# Swapping side chains on a minibinder for a stress-response A/B barrel protein

The surface covered by the starting minibinder lay near the C-terminus of its target, a bacterial stress-response A/B barrel domain-containing protein. There, a helical stretch and an adjoining strand presented hydrophobic side chains among amides and acids. Every structure and binding effect described here was computed, not measured.

The target: MRYICALLLASLLAGCATTQTKQPPKENAMIVHSVFFKLKHDKGSPAETGFLEKAAGLASIPGVGNFQVLKETSPKNHFAFGLSMEFADQAAYDGYNNHPEHVAFVQDIWLNEVEDFQEIDYVPLVK

The 68-residue starting binder: DDNLSKEDYEKAARELLELQRKGQSSGYEVEIKDSNGNYREYSMLEFFSKLKKKYPDSEVLQEFAKFV

Modelled complex:
Amino acid sequence: MRYICALLLASLLAGCATTQTKQPPKENAMIVHSVFFKLKHDKGSPAETGFLEKAAGLASIPGVGNFQVLKETSPKNHFAFGLSMEFADQAAYDGYNNHPEHVAFVQDIWLNEVEDFQEIDYVPLVK
Amino acid sequence: DDNLSKEDYEKAARELLELQRKGQSSGYEVEIKDSNGNYREYSMLEFFSKLKKKYPDSEVLQEFAKFV
């Protein structure tokens, strides 16, 4: 009888639908990384577009999820643009922070072209 | 231009980053005396941009990247 429970697992390979005990969806402990910024470039200039195109390249860094380049629609502050992205865990975020492409972007592009910024990281309040 | 060493820049940079981590700094400004004897205020971004131009091999530039 108790060896038949192991045979029930083997017989369920043909009809796995009978094991419908759904585990609750695991909540991901993702990190939401957001940065909001004002550029030194004039609004609508080619340099503004060029910066945003370079920033969009950060989406290719391993571990980056749901990358967005954002434009302010309600002028409630002076940050006309934002970046938003997600990481599955702290290790993925640390990998992004230390990635040579991110470091080079910050040192060679961000420092020269950004006038002001605010960076905020969160995890979802789960459950 | 200024007379500050790499060590002077890196000390100020680390102090700025520590204040940022603690949430104790509102508007990051560094005063630097130029070669004419005048003081100029630099925002955090202006200061790190100046550090990059003057001491491009400074390791604190990688630490700054963690705030972006």
């Amino acid at each position: 009888m108790r060896y038949i429970c192991a045979l029930l697992l083997a017989s369920l390979l043909a009809g796995c639908a009978t094991t419908q005990t759904k585990q609750p969806p695991k909540e991901n402990a993702m990190i939401v990384h957001s940065v909001f910024f004002k550029l030194k470039h004039d609004k609508g200039s080619p340099a503004e577009t060029g910066f945003l195109e370079k920033a969009a390249g950060l989406a290719s860094i391993p571990g980056v999820g749901n990358f967005q380049v954002l434009k302010e629609t309600s002028p409630k502050n002076h940050f006309a643009f934002g970046l938003s992205m997600e990481f599955a865990d702290q290790a993925a975020y640390d990998g992004y922070n230390n990635h040579p492409e991110h470091v080079a972007f910050v040192q060679d592009i961000w420092l020269n072209e950004v006038e002001d910024f605010q960076e905020i990281d969160y995890v979802p309040l789960v459950k | 231009d200024d007379n500050l060493s790499k060590e002077d820049y890196e000390k100020a940079a680390r102090e700025l980053l520590e204040l940022q981590r603690k949430g104790q700094s509102s508007g990051y400004e560094v005063e630097i005396k130029d070669s004419n004897g005048n003081y100029r205020e630099y925002s955090m971004l202006e200061f790190f941009s100046k550090l990059k131009k003057k001491y491009p091999d400074s390791e604190v530039l990688q630490e700054f990247a963690k705030f972006v």

From the binder's second helix, Leu45 lay along target residues Val114 to Phe117, Phe48 touched target Leu111, and Lys52 reached target Gln107 and Asp108. From its third helix, Phe64 met target Val106, Leu111 and Phe117. Each mutant was built on the best design so far, the incumbent, and compared with it.

## E31R/K33L

E31R/K33L was scored against the starting design, and its predicted binding was better. Neither position, both in the binder's first strand, had held a steady contact. Now Arg31 lay against target Tyr3 and formed backbone hydrogen bonds with target Ile4 and Ala6, while Leu33 grazed target Leu7.

The pose shifted, bringing binder Glu15, Leu16 and Leu19 onto target Ile4. Engaging the target's N-terminal segment probably explained the gain, and this mutant became the incumbent.

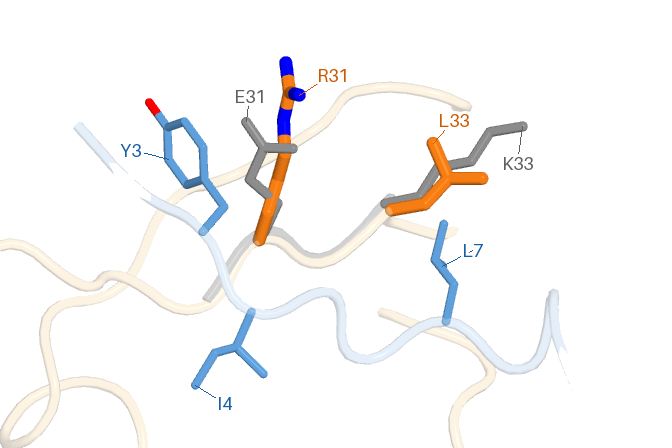
E31R/K33L near target Tyr3, Ile4 and Leu7, with the old binder laid onto the new pose, old side chains gray, new ones orange and target residues blue. These views use one predicted model apiece and draw its polar contacts as dashes; only those that persist from model to model count as bonds in the text.

## R31Y/V68Y

With R31Y/V68Y, modelled binding dropped sharply, and no reliable pose emerged. Besides Arg31, this replaced the binder's terminal Val68, which had nestled against target Val106, Trp110 and Phe117. Tyrosine may have been too bulky there, though either swap could have been responsible.

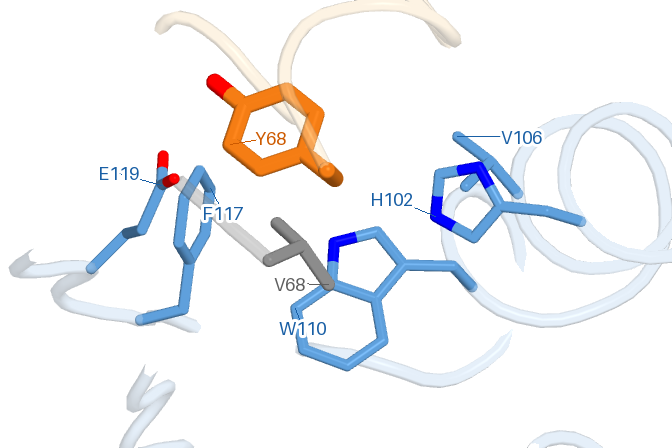
V68Y beside target Val106, Trp110 and Phe117.

## A12V/L61F

One would expect A12V/L61F to bind more weakly than the incumbent. Val12, in the binder's first helix, kept alanine's contact with target Ala6. Phe61, in the third, kept leucine's contact with target Gln107 and added Leu111. However, binder Lys52 lost its hydrogen bond to Gln107 and its contact with Leu111, suggesting that the ring crowded its neighbors.

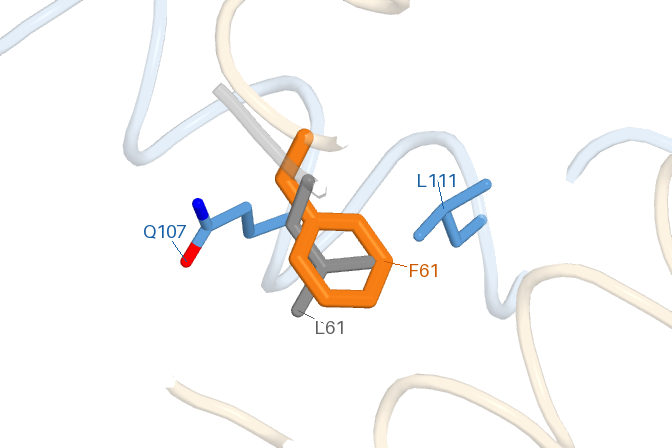
L61F beside target Gln107 and Leu111.

## M44R/L61F/F64Y

By the model's reckoning, M44R/L61F/F64Y was a far weaker binder, and it could not be placed with confidence. Binder Met44 and Phe64 had both leaned on target Phe117. Adding a charge and a hydroxyl to that greasy patch was plausibly costly, on top of any effect of Phe61.

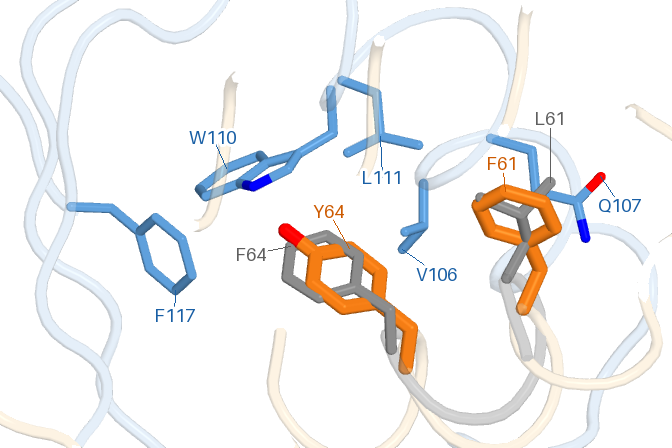
F64Y and L61F with target Val106, Gln107, Trp110, Leu111 and Phe117.

## R31E/L45M/Q62S

R31E/L45M/Q62S seemed to diminish predicted affinity. Binder Met45 reached target Trp110 and Leu111 but left Asp116, and Ser62 traded glutamine's contact with target Val103 for a hydrogen bond to Gln107.

Binder Glu31 only brushed target Ile4 and Cys5, without arginine's backbone bonds. The pose moved and the first helix let go of Ile4, hinting that Arg31 had mattered to the earlier gain.

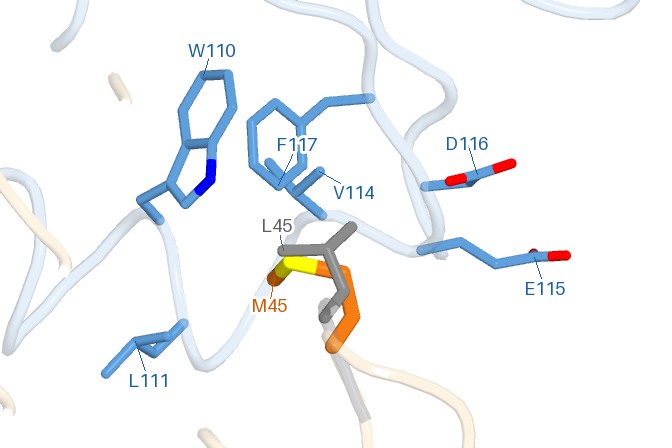
L45M among target Trp110, Leu111 and Val114 to Phe117.

## L4M/E41M/A65E

The L4M/E41M/A65E swaps greatly decreased computed affinity. Binder Met4 lost leucine's contacts with target Ala6 and Leu7, and Met41, in the second strand, lost glutamate's contact with target Tyr3. Binder Glu65 gained a hydrogen bond to target Gln107 but put a charge against Val103 and Val106, where alanine had sat. The pose also shifted and binder Gly27 lost its backbone bond to target Arg2, leaving several possible causes.

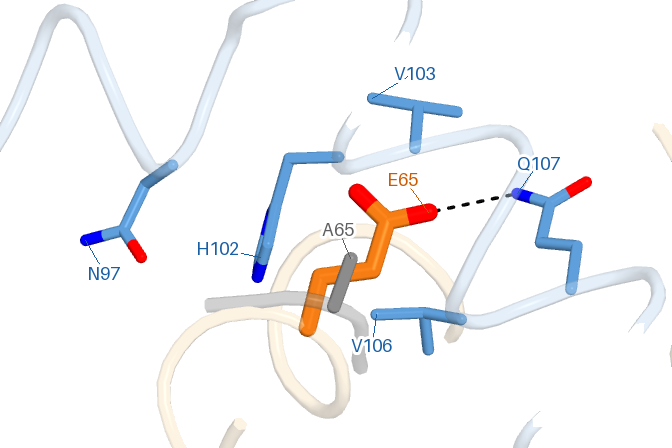
A65E beside target Val103, Val106 and Gln107.

## S35K/S49A/K52A

When S35K/S49A/K52A was scored, its predicted binding was about equal to the incumbent's, which stayed. Binder position 35 made no steady contact either way. Ala49 rested on target Leu111, whose backbone the serine had hydrogen-bonded. Ala52 gave up lysine's hydrogen bond to target Gln107 and its salt bridge with Asp108.

New backbone bonds, from binder Pro56 to target Gln107 and binder Val68 to target Tyr96, may have compensated.

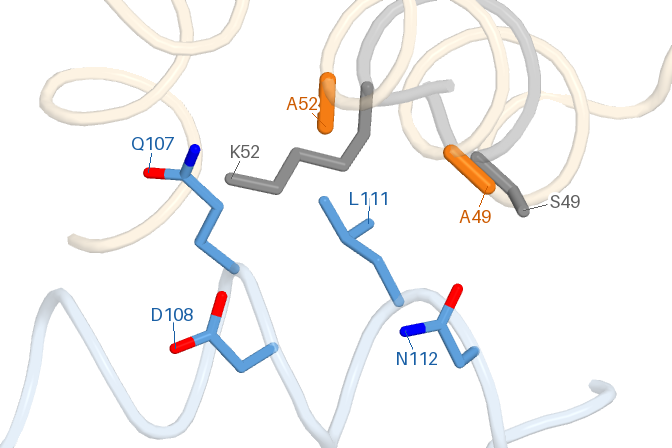
K52A and S49A facing target Gln107, Asp108, Leu111 and Asn112.

## R31I/F67Y

R31I/F67Y lowered binding, per the model. Binder Tyr67, like the phenylalanine before it, only skimmed target Phe117 and Glu119. Binder Ile31 lost the backbone bonds to target Ile4 and Ala6, and the first helix again left Ile4 as the pose moved. Isoleucine generally suits strands, so arginine's long reach along target Tyr3 may have been what was missing.

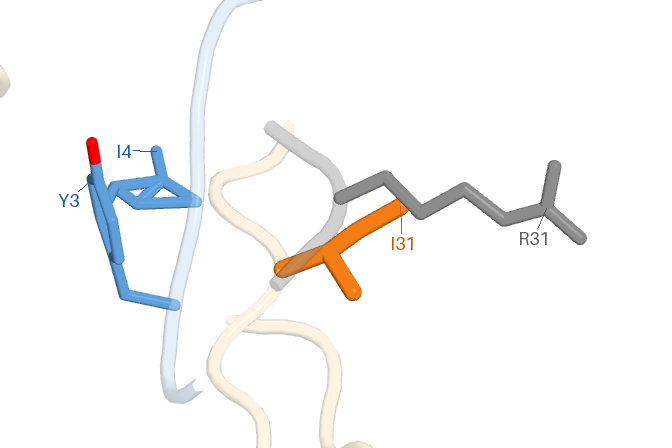
R31I beside target Tyr3 and Ile4.

## Y28L/K66R

Y28L/K66R would be expected to bind more weakly. Binder Arg66 kept lysine's contact with target Asn97 and added a hydrogen bond to Asn98. In the first strand, Leu28 lost tyrosine's contacts with target Arg2, Tyr3 and Ile4. The pose shifted and the first helix lost Ile4, changes that perhaps outweighed the new bond.

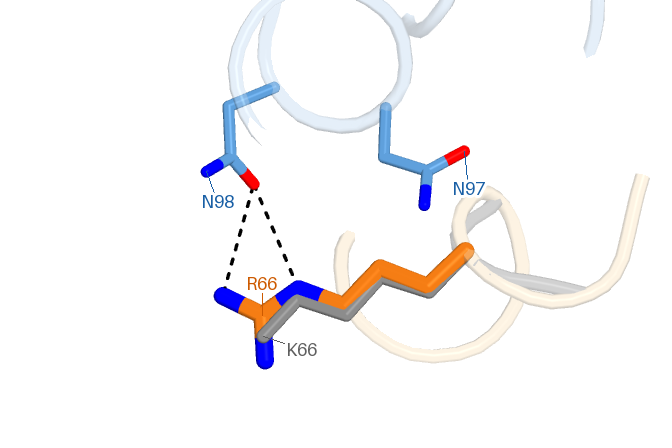
K66R beside target Asn97 and Asn98.

## M44Q/F64Y/K66S

The model rated M44Q/F64Y/K66S a far weaker binder. Binder Gln44 lost methionine's contact with target Phe117. Tyr64 also left Phe117, though it kept target Val106 and Leu111, and the short Ser66 scarcely reached target Asn97. As with M44R/L61F/F64Y, more polar side chains appeared to suit the Phe117 patch poorly.

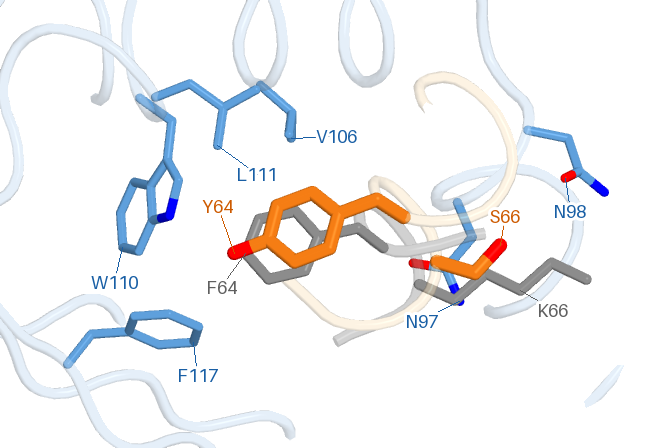
F64Y and K66S with target Asn97, Val106, Leu111 and Phe117.

## L4V/L16P/M44R

L4V/L16P/M44R appeared to cut modelled affinity steeply. Binder Arg44 stayed on target Phe117 and even hydrogen-bonded to its backbone. But Val4 lost target Ala6 and Leu7, Pro16 lost target Ile4, and the pose moved. Proline lacks the backbone NH that a helix relies on, so it may have distorted the binder's first helix.

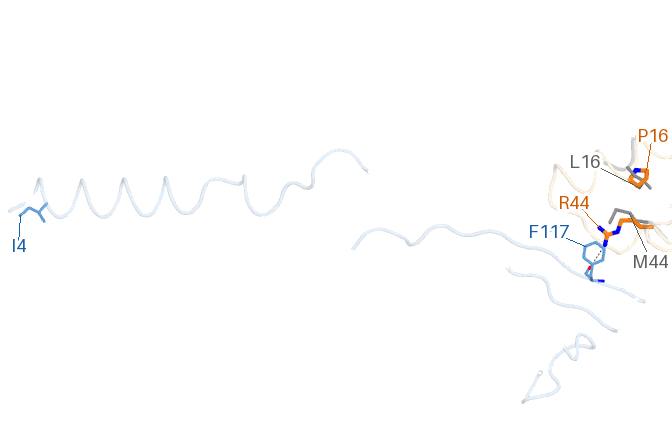
M44R and L16P with target Phe117 and Ile4.

## Y28H/E41D

Y28H/E41D hardly altered predicted affinity, and the incumbent stayed. Binder His28 lost tyrosine's contacts with target Arg2 to Ile4, Asp41 lost target Tyr3, and Gly27 lost its backbone bond to target Arg2. The contacts did not explain this tolerance, but it suggested that losing Tyr28's contacts was not enough to account for the Y28L/K66R result.

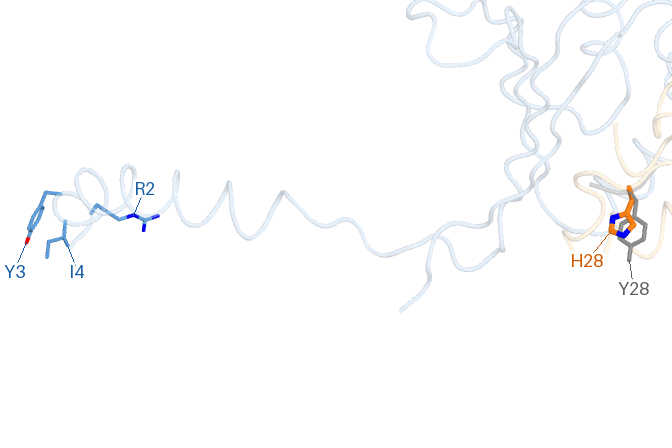
Y28H near target Arg2, Tyr3 and Ile4.

## D8E/S26R

Scored against the incumbent, D8E/S26R was predicted to bind better, and it took over. Binder Glu8, much like the aspartate, only grazed target Ala6. Loop residue Ser26 had made no steady contact, whereas Arg26 formed a salt bridge with target Asp116 and a hydrogen bond to the Phe117 backbone. A long cationic side chain suits that acidic strand and was the likelier contributor, though it was not tested alone.

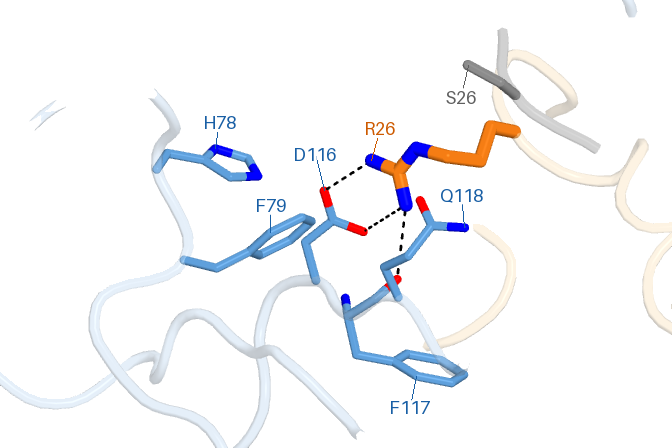
S26R beside target Asp116, Phe117 and Gln118.

## E15S/L45D

With E15S/L45D, computed binding fell steeply, and no dependable pose was found. Binder Glu15 had touched target Ile4, and Leu45 had covered target Val114 to Phe117. Aspartate at 45 removed hydrophobic surface and would have put a negative charge near target Glu115 and Asp116, making it the stronger suspect.

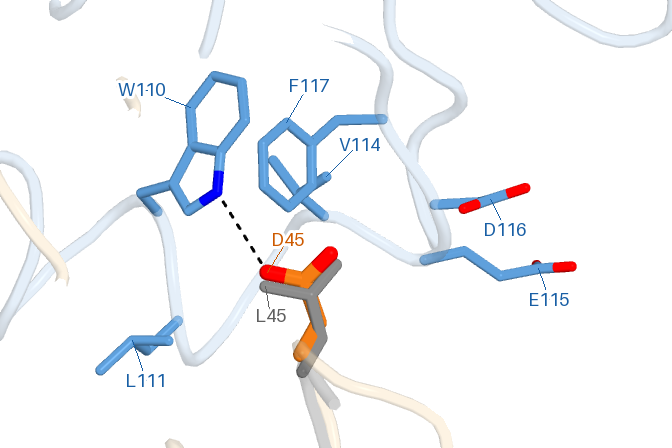
L45D facing target Val114, Glu115, Asp116 and Phe117.

## S49A/K52A

One would expect S49A/K52A to bind about as tightly as the incumbent, which was kept. Binder Ala49 settled on target Leu111, which serine had by now only brushed. Ala52 again surrendered the bonds to target Gln107 and Asp108, and the backbone bonds from binder Pro56 and Val68 reappeared. The salt bridge looked dispensable, as exposed ion pairs often are.

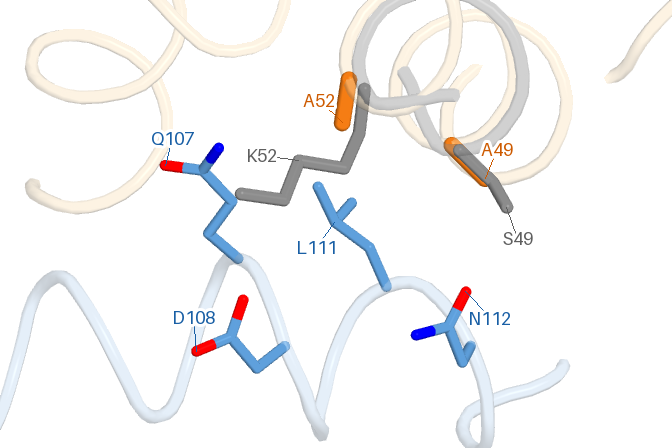
K52A and S49A near target Gln107, Asp108 and Leu111.

## R26W/L61Q

By the model's account, R26W/L61Q bound far more weakly, with no trustworthy pose. Tryptophan could not reproduce binder Arg26's salt bridge to target Asp116. Glutamine replaced binder Leu61, which had touched target Gln107 and may also have helped hold the binder's helices together. Either loss could have been to blame.

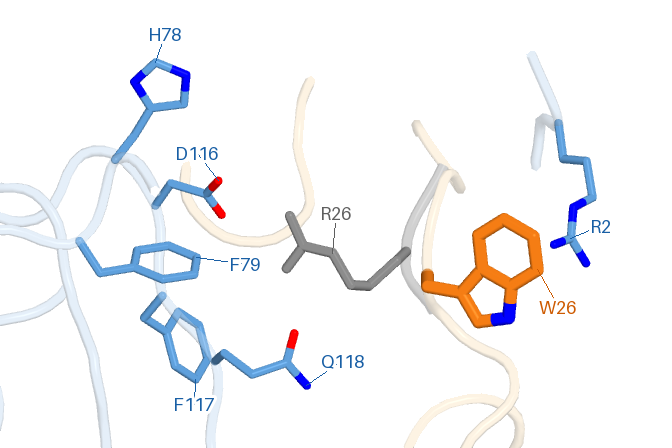
R26W near target Asp116, Phe117 and Gln118.

## F48Y/F67Y

F48Y/F67Y seemed to reduce predicted affinity severely. Binder Tyr48 still touched target Leu111, and Tyr67 still skimmed target Phe117 and Glu119, so the contacts offered no explanation. One possibility is that the added hydroxyls were buried without hydrogen-bond partners.

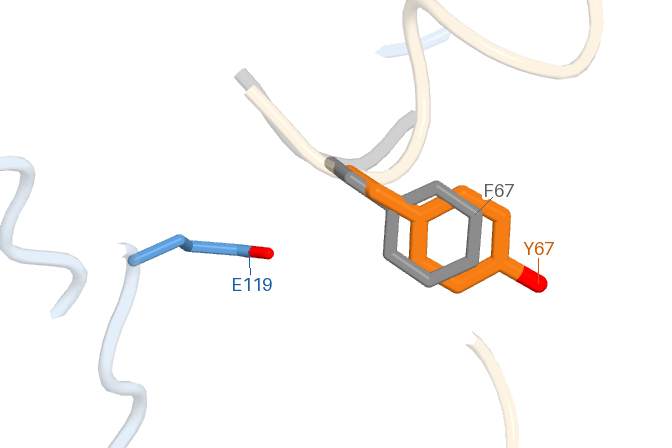
F67Y beside target Glu119.

## E41D/K52R/V60L

E41D/K52R/V60L increased computed affinity and became the incumbent. Binder Asp41 kept the contact with target Tyr3, and Arg31 gained a hydrogen bond to that same tyrosine. Binder Arg52 retained the salt bridge with target Asp108 and still touched Gln107, though without lysine's hydrogen bond.

Leu60, like valine, made no steady target contact, but might have improved packing within the binder. No single swap could be credited.

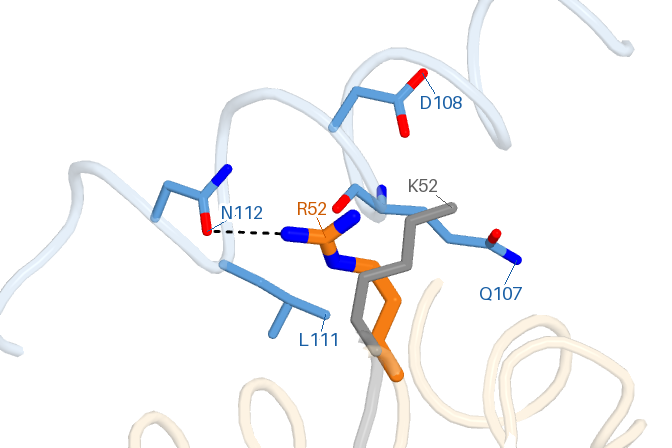
K52R beside target Gln107 and Asp108.

## E29K/S49A

E29K/S49A was judged about equal in predicted binding, so the incumbent remained. Binder Ala49 again rested on target Leu111. Lys29 lost glutamate's contacts with target Met1 and Tyr3, along with its backbone bonds to Arg2 and Ile4. Binder Arg31 also lost its hydrogen bond to Tyr3, and Phe48 left Leu111. The contacts did not reveal why this cost so little.

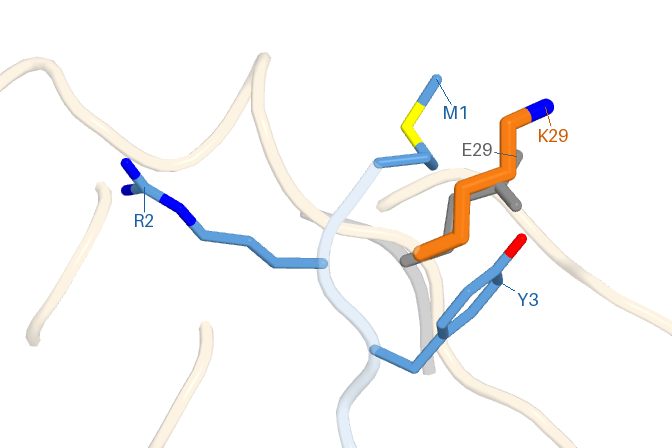
E29K near target Met1, Arg2 and Tyr3.

## The resulting design

The best design carried D8E/S26R/E31R/K33L/E41D/K52R/V60L. It was predicted to bind far better than the start, with a confidently modelled interface.

Its sequence: DDNLSKEEYEKAARELLELQRKGQSRGYEVRILDSNGNYRDYSMLEFFSKLRKKYPDSELLQEFAKFV

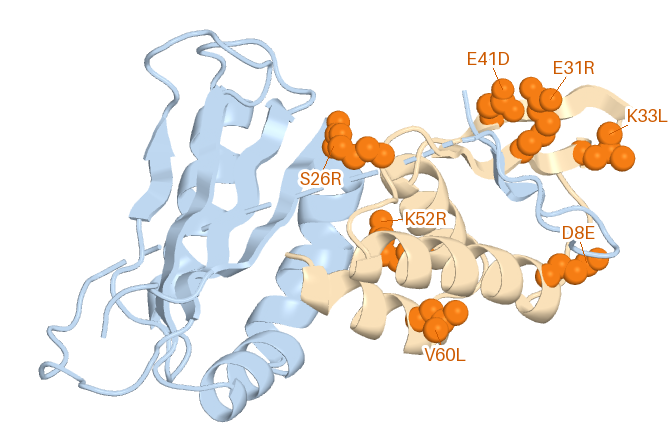
The final complex, with the target pale blue, the binder pale orange and side chains that differ from the start shown as orange spheres.

## What this target wants

The predictions favored hydrophobic cover for target Val106, Trp110, Leu111 and Phe117, supplied by binder Leu45, Phe48, Phe64 and Val68. They also favored keeping Met44, Leu61 and a small Ala65 nearby. Mutants that added charges, hydroxyls or amides to this group fared much worse, although these swaps always came with others.

They also favored holding the target's N-terminal segment, with Arg31 along target Tyr3, backbone bonds to Ile4 and Ala6, and binder Leu4 and Leu16 as hydrophobic support. Every mutant that replaced Arg31, whether with tyrosine, glutamate or isoleucine, lost predicted affinity. The designs that fared best also offered Arg26 to target Asp116.

Binder positions 28, 29, 35, 49 and 52 each accepted at least one swap with little predicted change. The choices to avoid, on these predictions, were polar groups in the hydrophobic patch, an acid facing target Glu115 and Asp116, and proline in the binder's first helix.